The target is a DUF3135 domain-containing protein from Pseudoalteromonas.

Target sequence: MLVADYIETALNVAKKFELLRNPLLQELYLRRTHHEIMNKMCDPLIHNAIRKQCLEQLYKPLLALKRFYKVHNNTAQFLILEREARILSHEFNPF

Starting nanobody, numbered sequentially along its chain: EVQLVESGGGLVQPGGSLRLSCAASGFTFEDYYMSWVRQAPGKGLEWIGRIYLYGPAKYNPSLESLVTISRDNSKNTLYLQMNSLRAEDTATYYCAREDILDYSSSGLGGLDVWGQGTTVTVSS

This is the structural model for those sequences.
Amino acid sequence: MLVADYIETALNVAKKFELLRNPLLQELYLRRTHHEIMNKMCDPLIHNAIRKQCLEQLYKPLLALKRFYKVHNNTAQFLILEREARILSHEFNPF
Amino acid sequence: EVQLVESGGGLVQPGGSLRLSCAASGFTFEDYYMSWVRQAPGKGLEWIGRIYLYGPAKYNPSLESLVTISRDNSKNTLYLQMNSLRAEDTATYYCAREDILDYSSSGLGGLDVWGQGTTVTVSS
Repeated sequence: MLVADYIETALNVAKKFELLRNPLLQELYLRRTHHEIMNKMCDPLIHNAIRKQCLEQLYKPLLALKRFYKVHNNTAQFLILEREARILSHEFNPF
Repeated sequence: EVQLVESGGGLVQPGGSLRLSCAASGFTFEDYYMSWVRQAPGKGLEWIGRIYLYGPAKYNPSLESLVTISRDNSKNTLYLQMNSLRAEDTATYYCAREDILDYSSSGLGGLDVWGQGTTVTVSS
């Protein structure tokens, strides 16, 4: 399965919680998707091709989280996630 | 008040294992990177490793096979698991906090709050 397909499926689940007006579950699924991608990118036991796909696709859950935190007036939490993603992309770069 | 308190040090035989804990208080623990640093008697500071917010860790390459850093954000606690201990692992072990906004790849450069340390002695 391509990483992009996993992300699309996971973000569609988060979208369903948005439509149901359940921001706690929406945030949970958005953050879970982001952290799974980051953990796979950082894991040396994962095949390098998968780690590269994670790095290339991590912007997708980040943009969804940016929108979520802007709507819910918590931009500070997004800035922490964005900073960490930049640091880990550099420190654990699979390329 | 920001505090870090290490525990779990003591005397251990060569080849033994030990888990150190670091209890954090006075700040939002889950928002900070955390490091372990040690200082052997008569020696300088040696960075052991850093744990990022949610699980990834980076280690001093010379120690990577001997140590594992973990954190439990629900308990505000940082851990250092040490295995196959040797006499040269005798040291005072410190936990330290790193502000993600002042992040330094050098390991020691961004550590702003330190515990008082816990002493590990590896001796037969």

Every structure and outcome here is a computed prediction, and none has been checked by experiment.

What happens when Y52V puts a small branched side chain into the binder's CDR2?

Prediction: A large loss. Y52 rests against the target's L88 and F92, and with valine the binder cannot be placed reliably. Valine is probably too short to replace the ring on this hydrophobic patch.

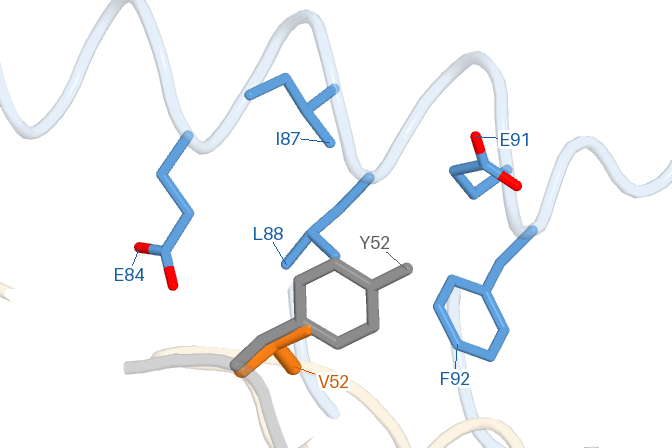
Y52V laid onto the earlier design's pose, with the old side chain gray, the new one orange, and target residues including L88 and F92 blue. The close-ups each come from a single predicted structure, whose polar contacts are dashed; only those that persist from model to model count as bonds in the text.

How does the pair D31N/Y54I, in CDR1 and CDR2, compare with the starting design?

Prediction: It ranks far higher and becomes the working design. Where D31 only grazed the target's I80, N31 lies against it and hydrogen-bonds to Q77. Y54 touched the target's H35, while the more compact I54 also meets M38, N39 and L88. Binder I100 loses a backbone hydrogen bond to target R83. Both changes add contacts, so this mutant cannot divide the credit.

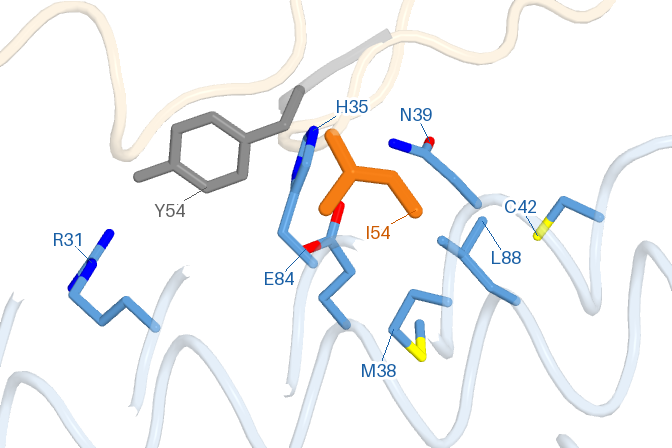
Y54I among target residues H35, M38, N39 and L88.

What if CDR1 takes two nonpolar aromatics, N31W/Y33F?

Prediction: Computed binding goes down sharply. W31 spreads over the target's R31, Q77, I80 and L81 but gives up the hydrogen bond to Q77. F33 still meets target E84 and I87, while binder I100 loses I87. The missing polar groups or the added bulk could be responsible.

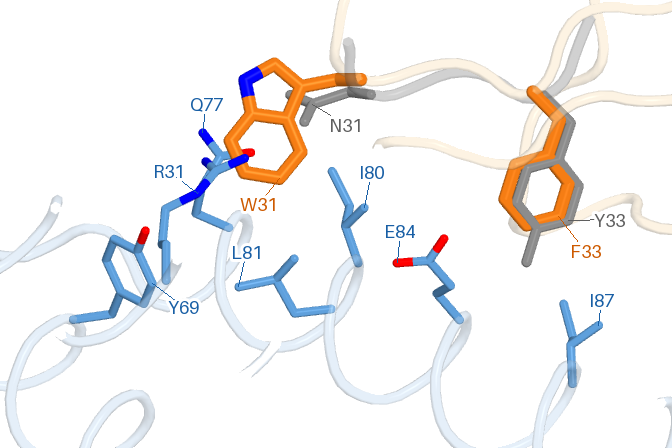
N31W/Y33F with target residues R31, Q77, I80, E84 and I87.

Can Y33T, which keeps a hydroxyl on a shorter side chain, do tyrosine's job?

Prediction: The mutant ranks far lower. Y33 leans on the target's E84 and I87, whereas T33 finds no lasting partner. Binder I100 also loses those two residues, suggesting that the ring helps position CDR3. A new salt bridge from binder E30 to target R31 and the restored backbone bond to target R83 do not compensate.

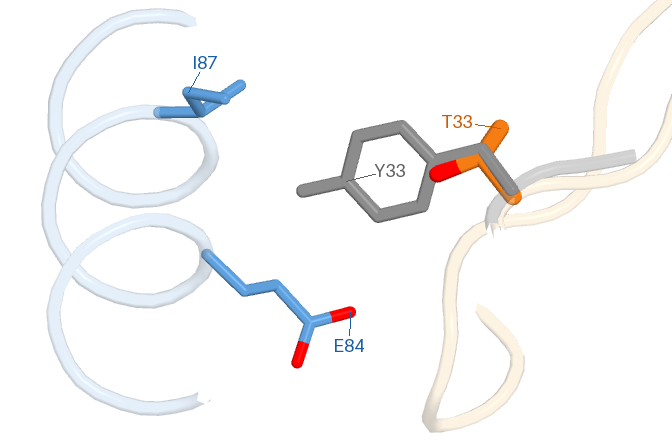
Y33T beside target residues E84 and I87.

And with no side chain there, as in Y33G?

Prediction: A large loss, with no dependable binding arrangement. Glycine offers the target's E84 and I87 no ring, and it may loosen the loop as well.

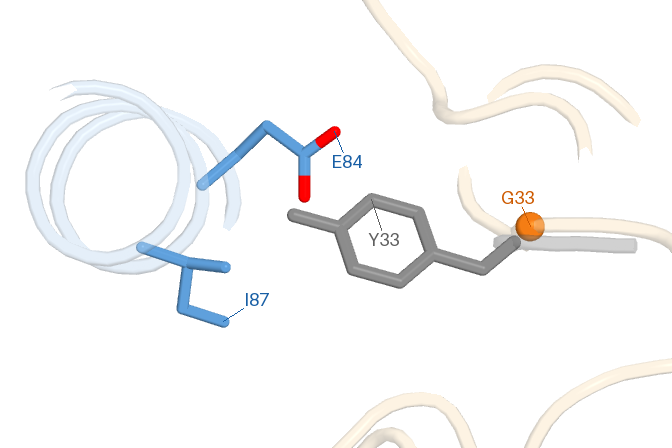
Y33G beside target residues E84 and I87.

What does P56I do in CDR2?

Prediction: It is expected to enhance affinity, and it joins the working design. Proline touched the target's C42; isoleucine keeps that contact and reaches F92, plausibly covering more hydrophobic surface. Binder I100 also gains contact with target I80 and recovers its backbone hydrogen bond to R83.

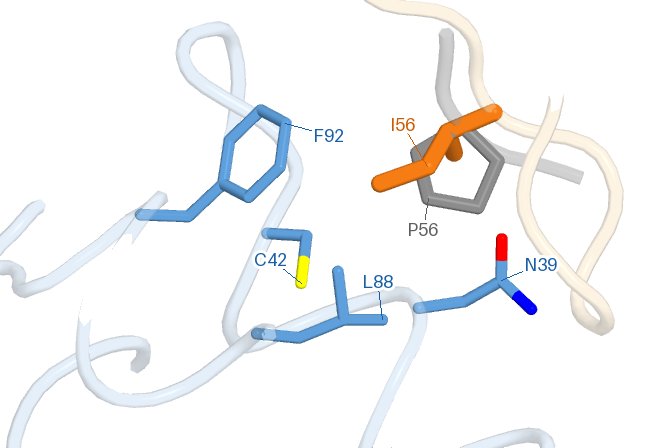
P56I near target residues C42 and F92.

Suppose I54Y now restores the original tyrosine: what follows?

Prediction: Computed binding goes down. Y54 keeps the target's H35 and hydrogen-bonds to its R31, but abandons M38, N39 and L88. Isoleucine's fit seems worth more than that bond, which suggests it contributed to the earlier paired gain.

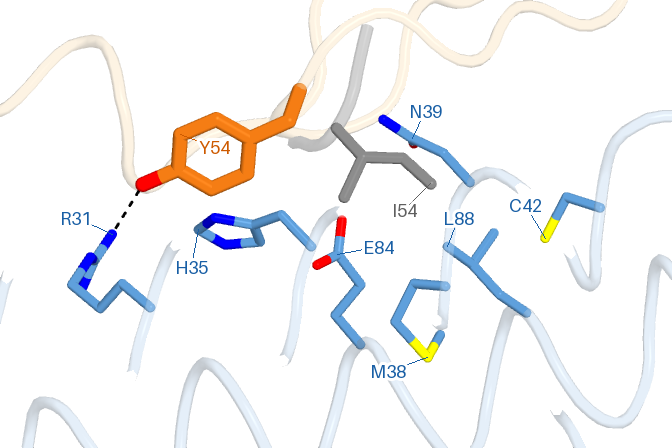
I54Y among target residues R31, H35, M38, N39 and L88.

Does trimming one carbon from CDR3 with I100V matter?

Prediction: A gain, and the change is carried forward. V100 retains the target's I80, R83 and E84 and lets go of I87. The backbone hydrogen bond to target R83 now comes from binder L101. The smaller residue may let the loop settle more comfortably, though the contacts alone do not explain the result.

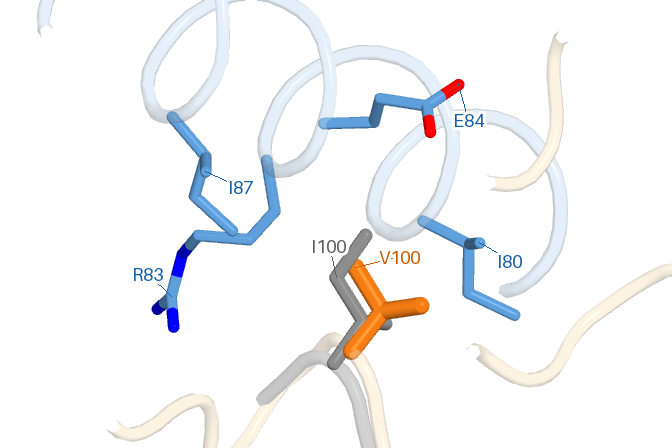
I100V with target residues I80, R83, E84 and I87.

Further along CDR3, how does Y103T fare?

Prediction: It ranks lower. Y103 lies against the target's I87 and E91 and hydrogen-bonds to E91. Threonine keeps only I87, presumably because its hydroxyl cannot reach the glutamate.

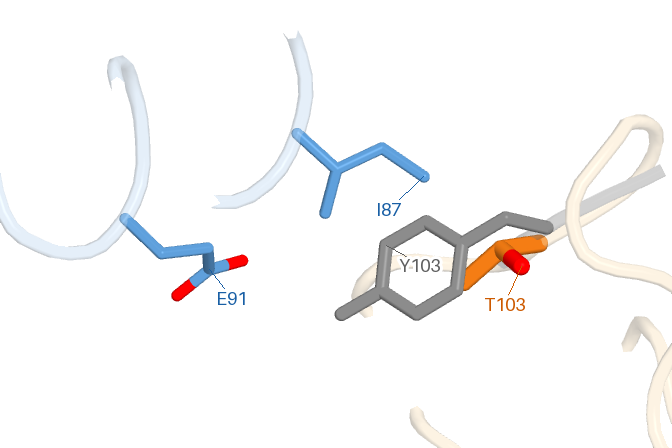
Y103T beside target residues I87 and E91.

What comes of exchanging one ring for another with Y52H?

Prediction: Expected affinity falls steeply. In the working design, Y52 covers the target's L88 and F92 and also hydrogen-bonds to E91. The mutant has no trustworthy placement, perhaps because a smaller, more polar ring serves neither role well.

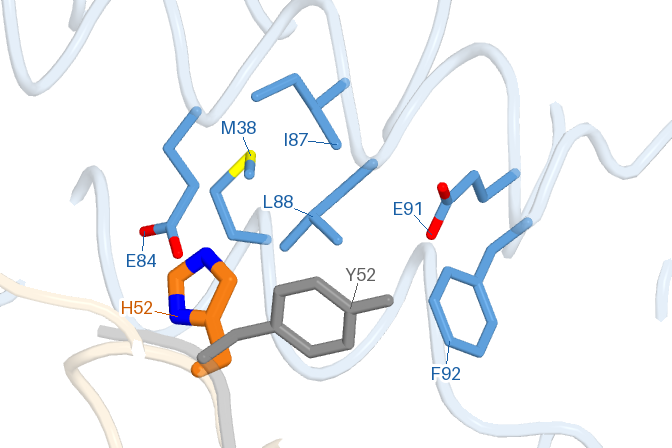
Y52H laid onto the earlier design's pose, near target residues L88, E91 and F92.

What if N31Y/L101T alters CDR1 and CDR3 together?

Prediction: A large loss. Y31 hydrogen-bonds to the target's E27 instead of Q77, touching R31 and Q77 but leaving I80. L101 sat against target I80 and R83, with a backbone bond to the latter, and T101 holds on to neither. Hydrogen bonds from binder Y33 and Y103 also vanish, despite some new CDR2 contacts. Either change could drive the decline.

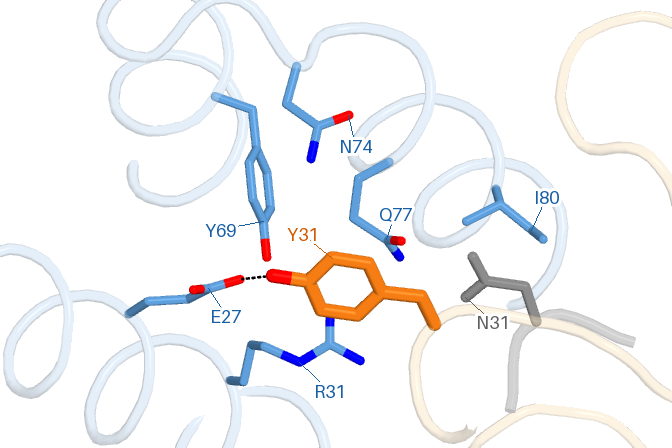
N31Y with target residues E27, R31, Q77 and I80.

How does CDR2 respond to an extra aromatic, L53Y?

Prediction: The change is expected to reduce affinity greatly. L53 nestles against the target's E84 and hydrogen-bonds to it through the backbone. Tyrosine may crowd this close approach, but the mutant's placement is too uncertain to tell.

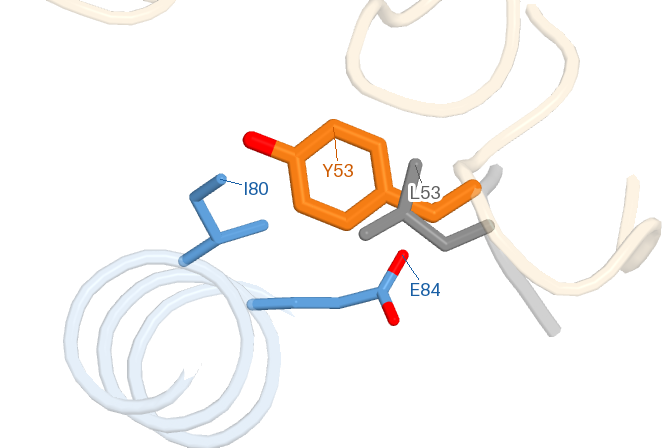
L53Y near target residues I80 and E84.

Would an amide, through Y103N, suit the target's nearby glutamate?

Prediction: Computed binding goes down. N103 merely brushes the target's R83, forfeiting tyrosine's contacts with I87 and E91. Binder L101 picks up target L79 but loses its backbone bond to R83. As with threonine, a polar group seems insufficient without the ring's reach.

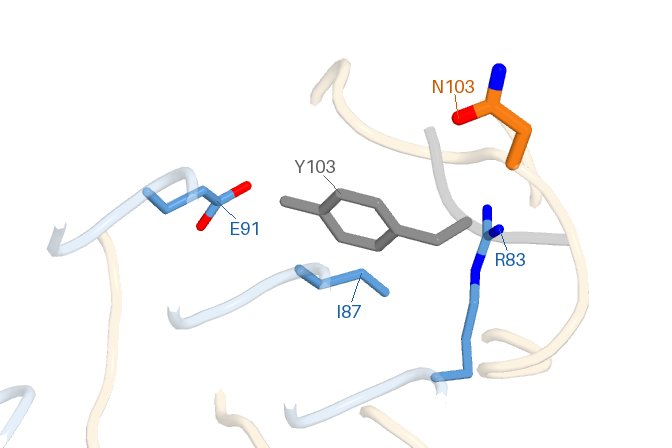
Y103N with target residues R83, I87 and E91.

Where does Y52W/I54Y, enlarging two CDR2 side chains, rank?

Prediction: Lower than the working design. W52 contacts the target's E84, L88, E91 and F92 but lacks the hydrogen bond to E91. Y54 bonds to target R31 and H35 while leaving M38, N39 and L88, which binder I56 now touches. Binder V100 loses target I80 and R83. Since I54Y was already unfavorable alone, tryptophan's own effect is unresolved.

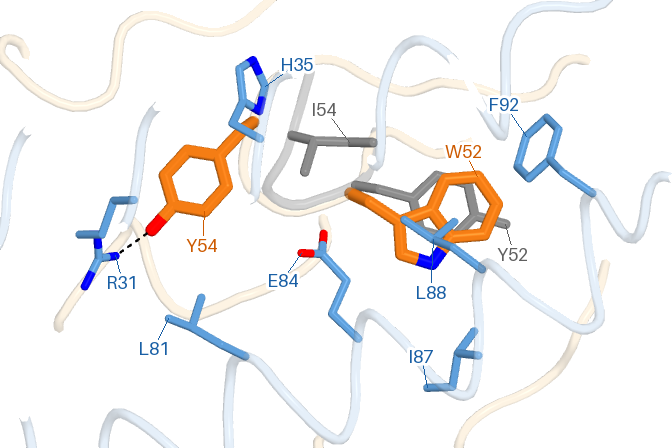
Y52W/I54Y among target residues R31, H35, E84, L88 and F92.

Can a flexible hydrophobic chain, Y52M, stand in for the ring?

Prediction: Modelled affinity falls a long way. M52 retains the target's L88 but loses F92 and the hydrogen bond to E91. Hydrophobicity alone appears not to be enough here.

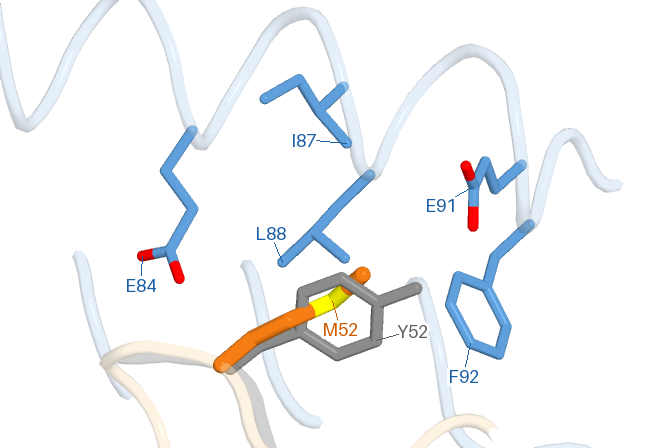
Y52M near target residues L88, E91 and F92.

What does the broader surface of I54W bring?

Prediction: A loss. W54 touches and hydrogen-bonds to the target's H35 but misses M38, N39 and L88, and binder Y33 loses its hydrogen bond to target E84. Like tyrosine, tryptophan seems a poorer shape for this spot than isoleucine.

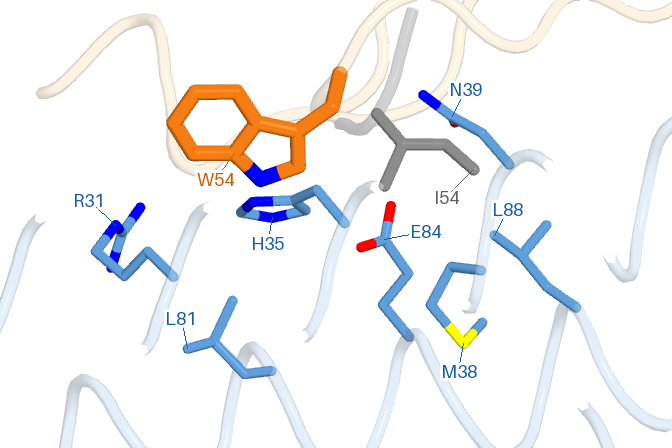
I54W among target residues H35, M38, N39 and L88.

How do isoleucine in CDR1 and histidine in CDR2 combine in N31I/Y52H?

Prediction: The mutant ranks far lower and cannot be positioned with any certainty. Isoleucine's side chain cannot make asparagine's hydrogen bond to the target's Q77, but Y52H alone already gave a large predicted loss, so little can be concluded about N31I.

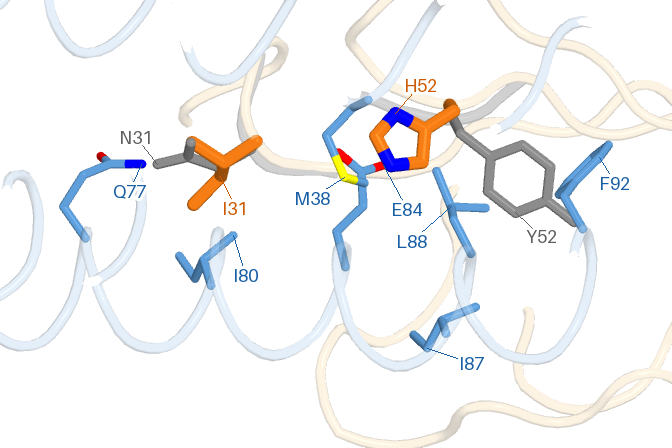
N31I/Y52H laid onto the earlier design's pose, with target residues Q77, I80, L88 and F92.

The best design overall carries D31N/Y54I/P56I/I100V. It ranks far higher than the start, and its interface is predicted with confidence.

Final sequence: EVQLVESGGGLVQPGGSLRLSCAASGFTFENYYMSWVRQAPGKGLEWIGRIYLIGIAKYNPSLESLVTISRDNSKNTLYLQMNSLRAEDTATYYCAREDVLDYSSSGLGGLDVWGQGTTVTVSS

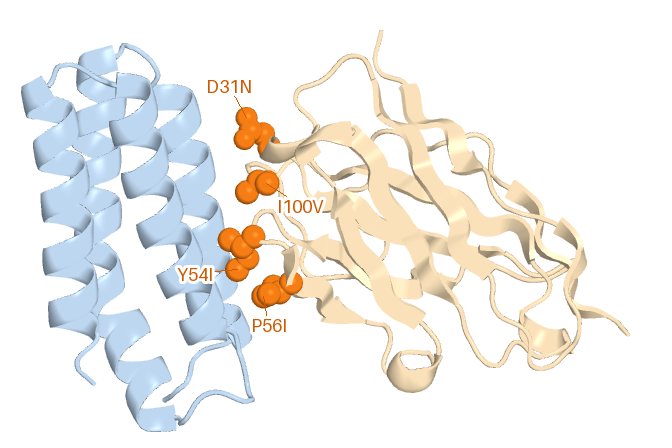
The whole final complex, with the target pale blue, the binder pale orange, and side chains that differ from the start as orange spheres.

So what does this target want from a binder? The predictions favor tyrosines at binder positions 33, 52 and 103. Their rings cover the target's helical surface at I87, L88 and F92, and they hydrogen-bond to its E84 and E91. Around them, the predictions favor aliphatic side chains of moderate size: L53 against target E84, I54 among target H35, M38, N39 and L88, I56 on target C42 and F92, and V100 with L101 along target I80 and R83. Binder N31 supplies a hydrogen bond to target Q77, although neither N31 nor L101 is tested alone.

The changes to avoid, by these predictions, are smaller replacements for the three tyrosines, especially at 33 and 52, and bulky aromatics at 53 or 54. At position 54 in particular, a branched side chain that fits among several neighbors ranks above a ring that adds a hydrogen bond.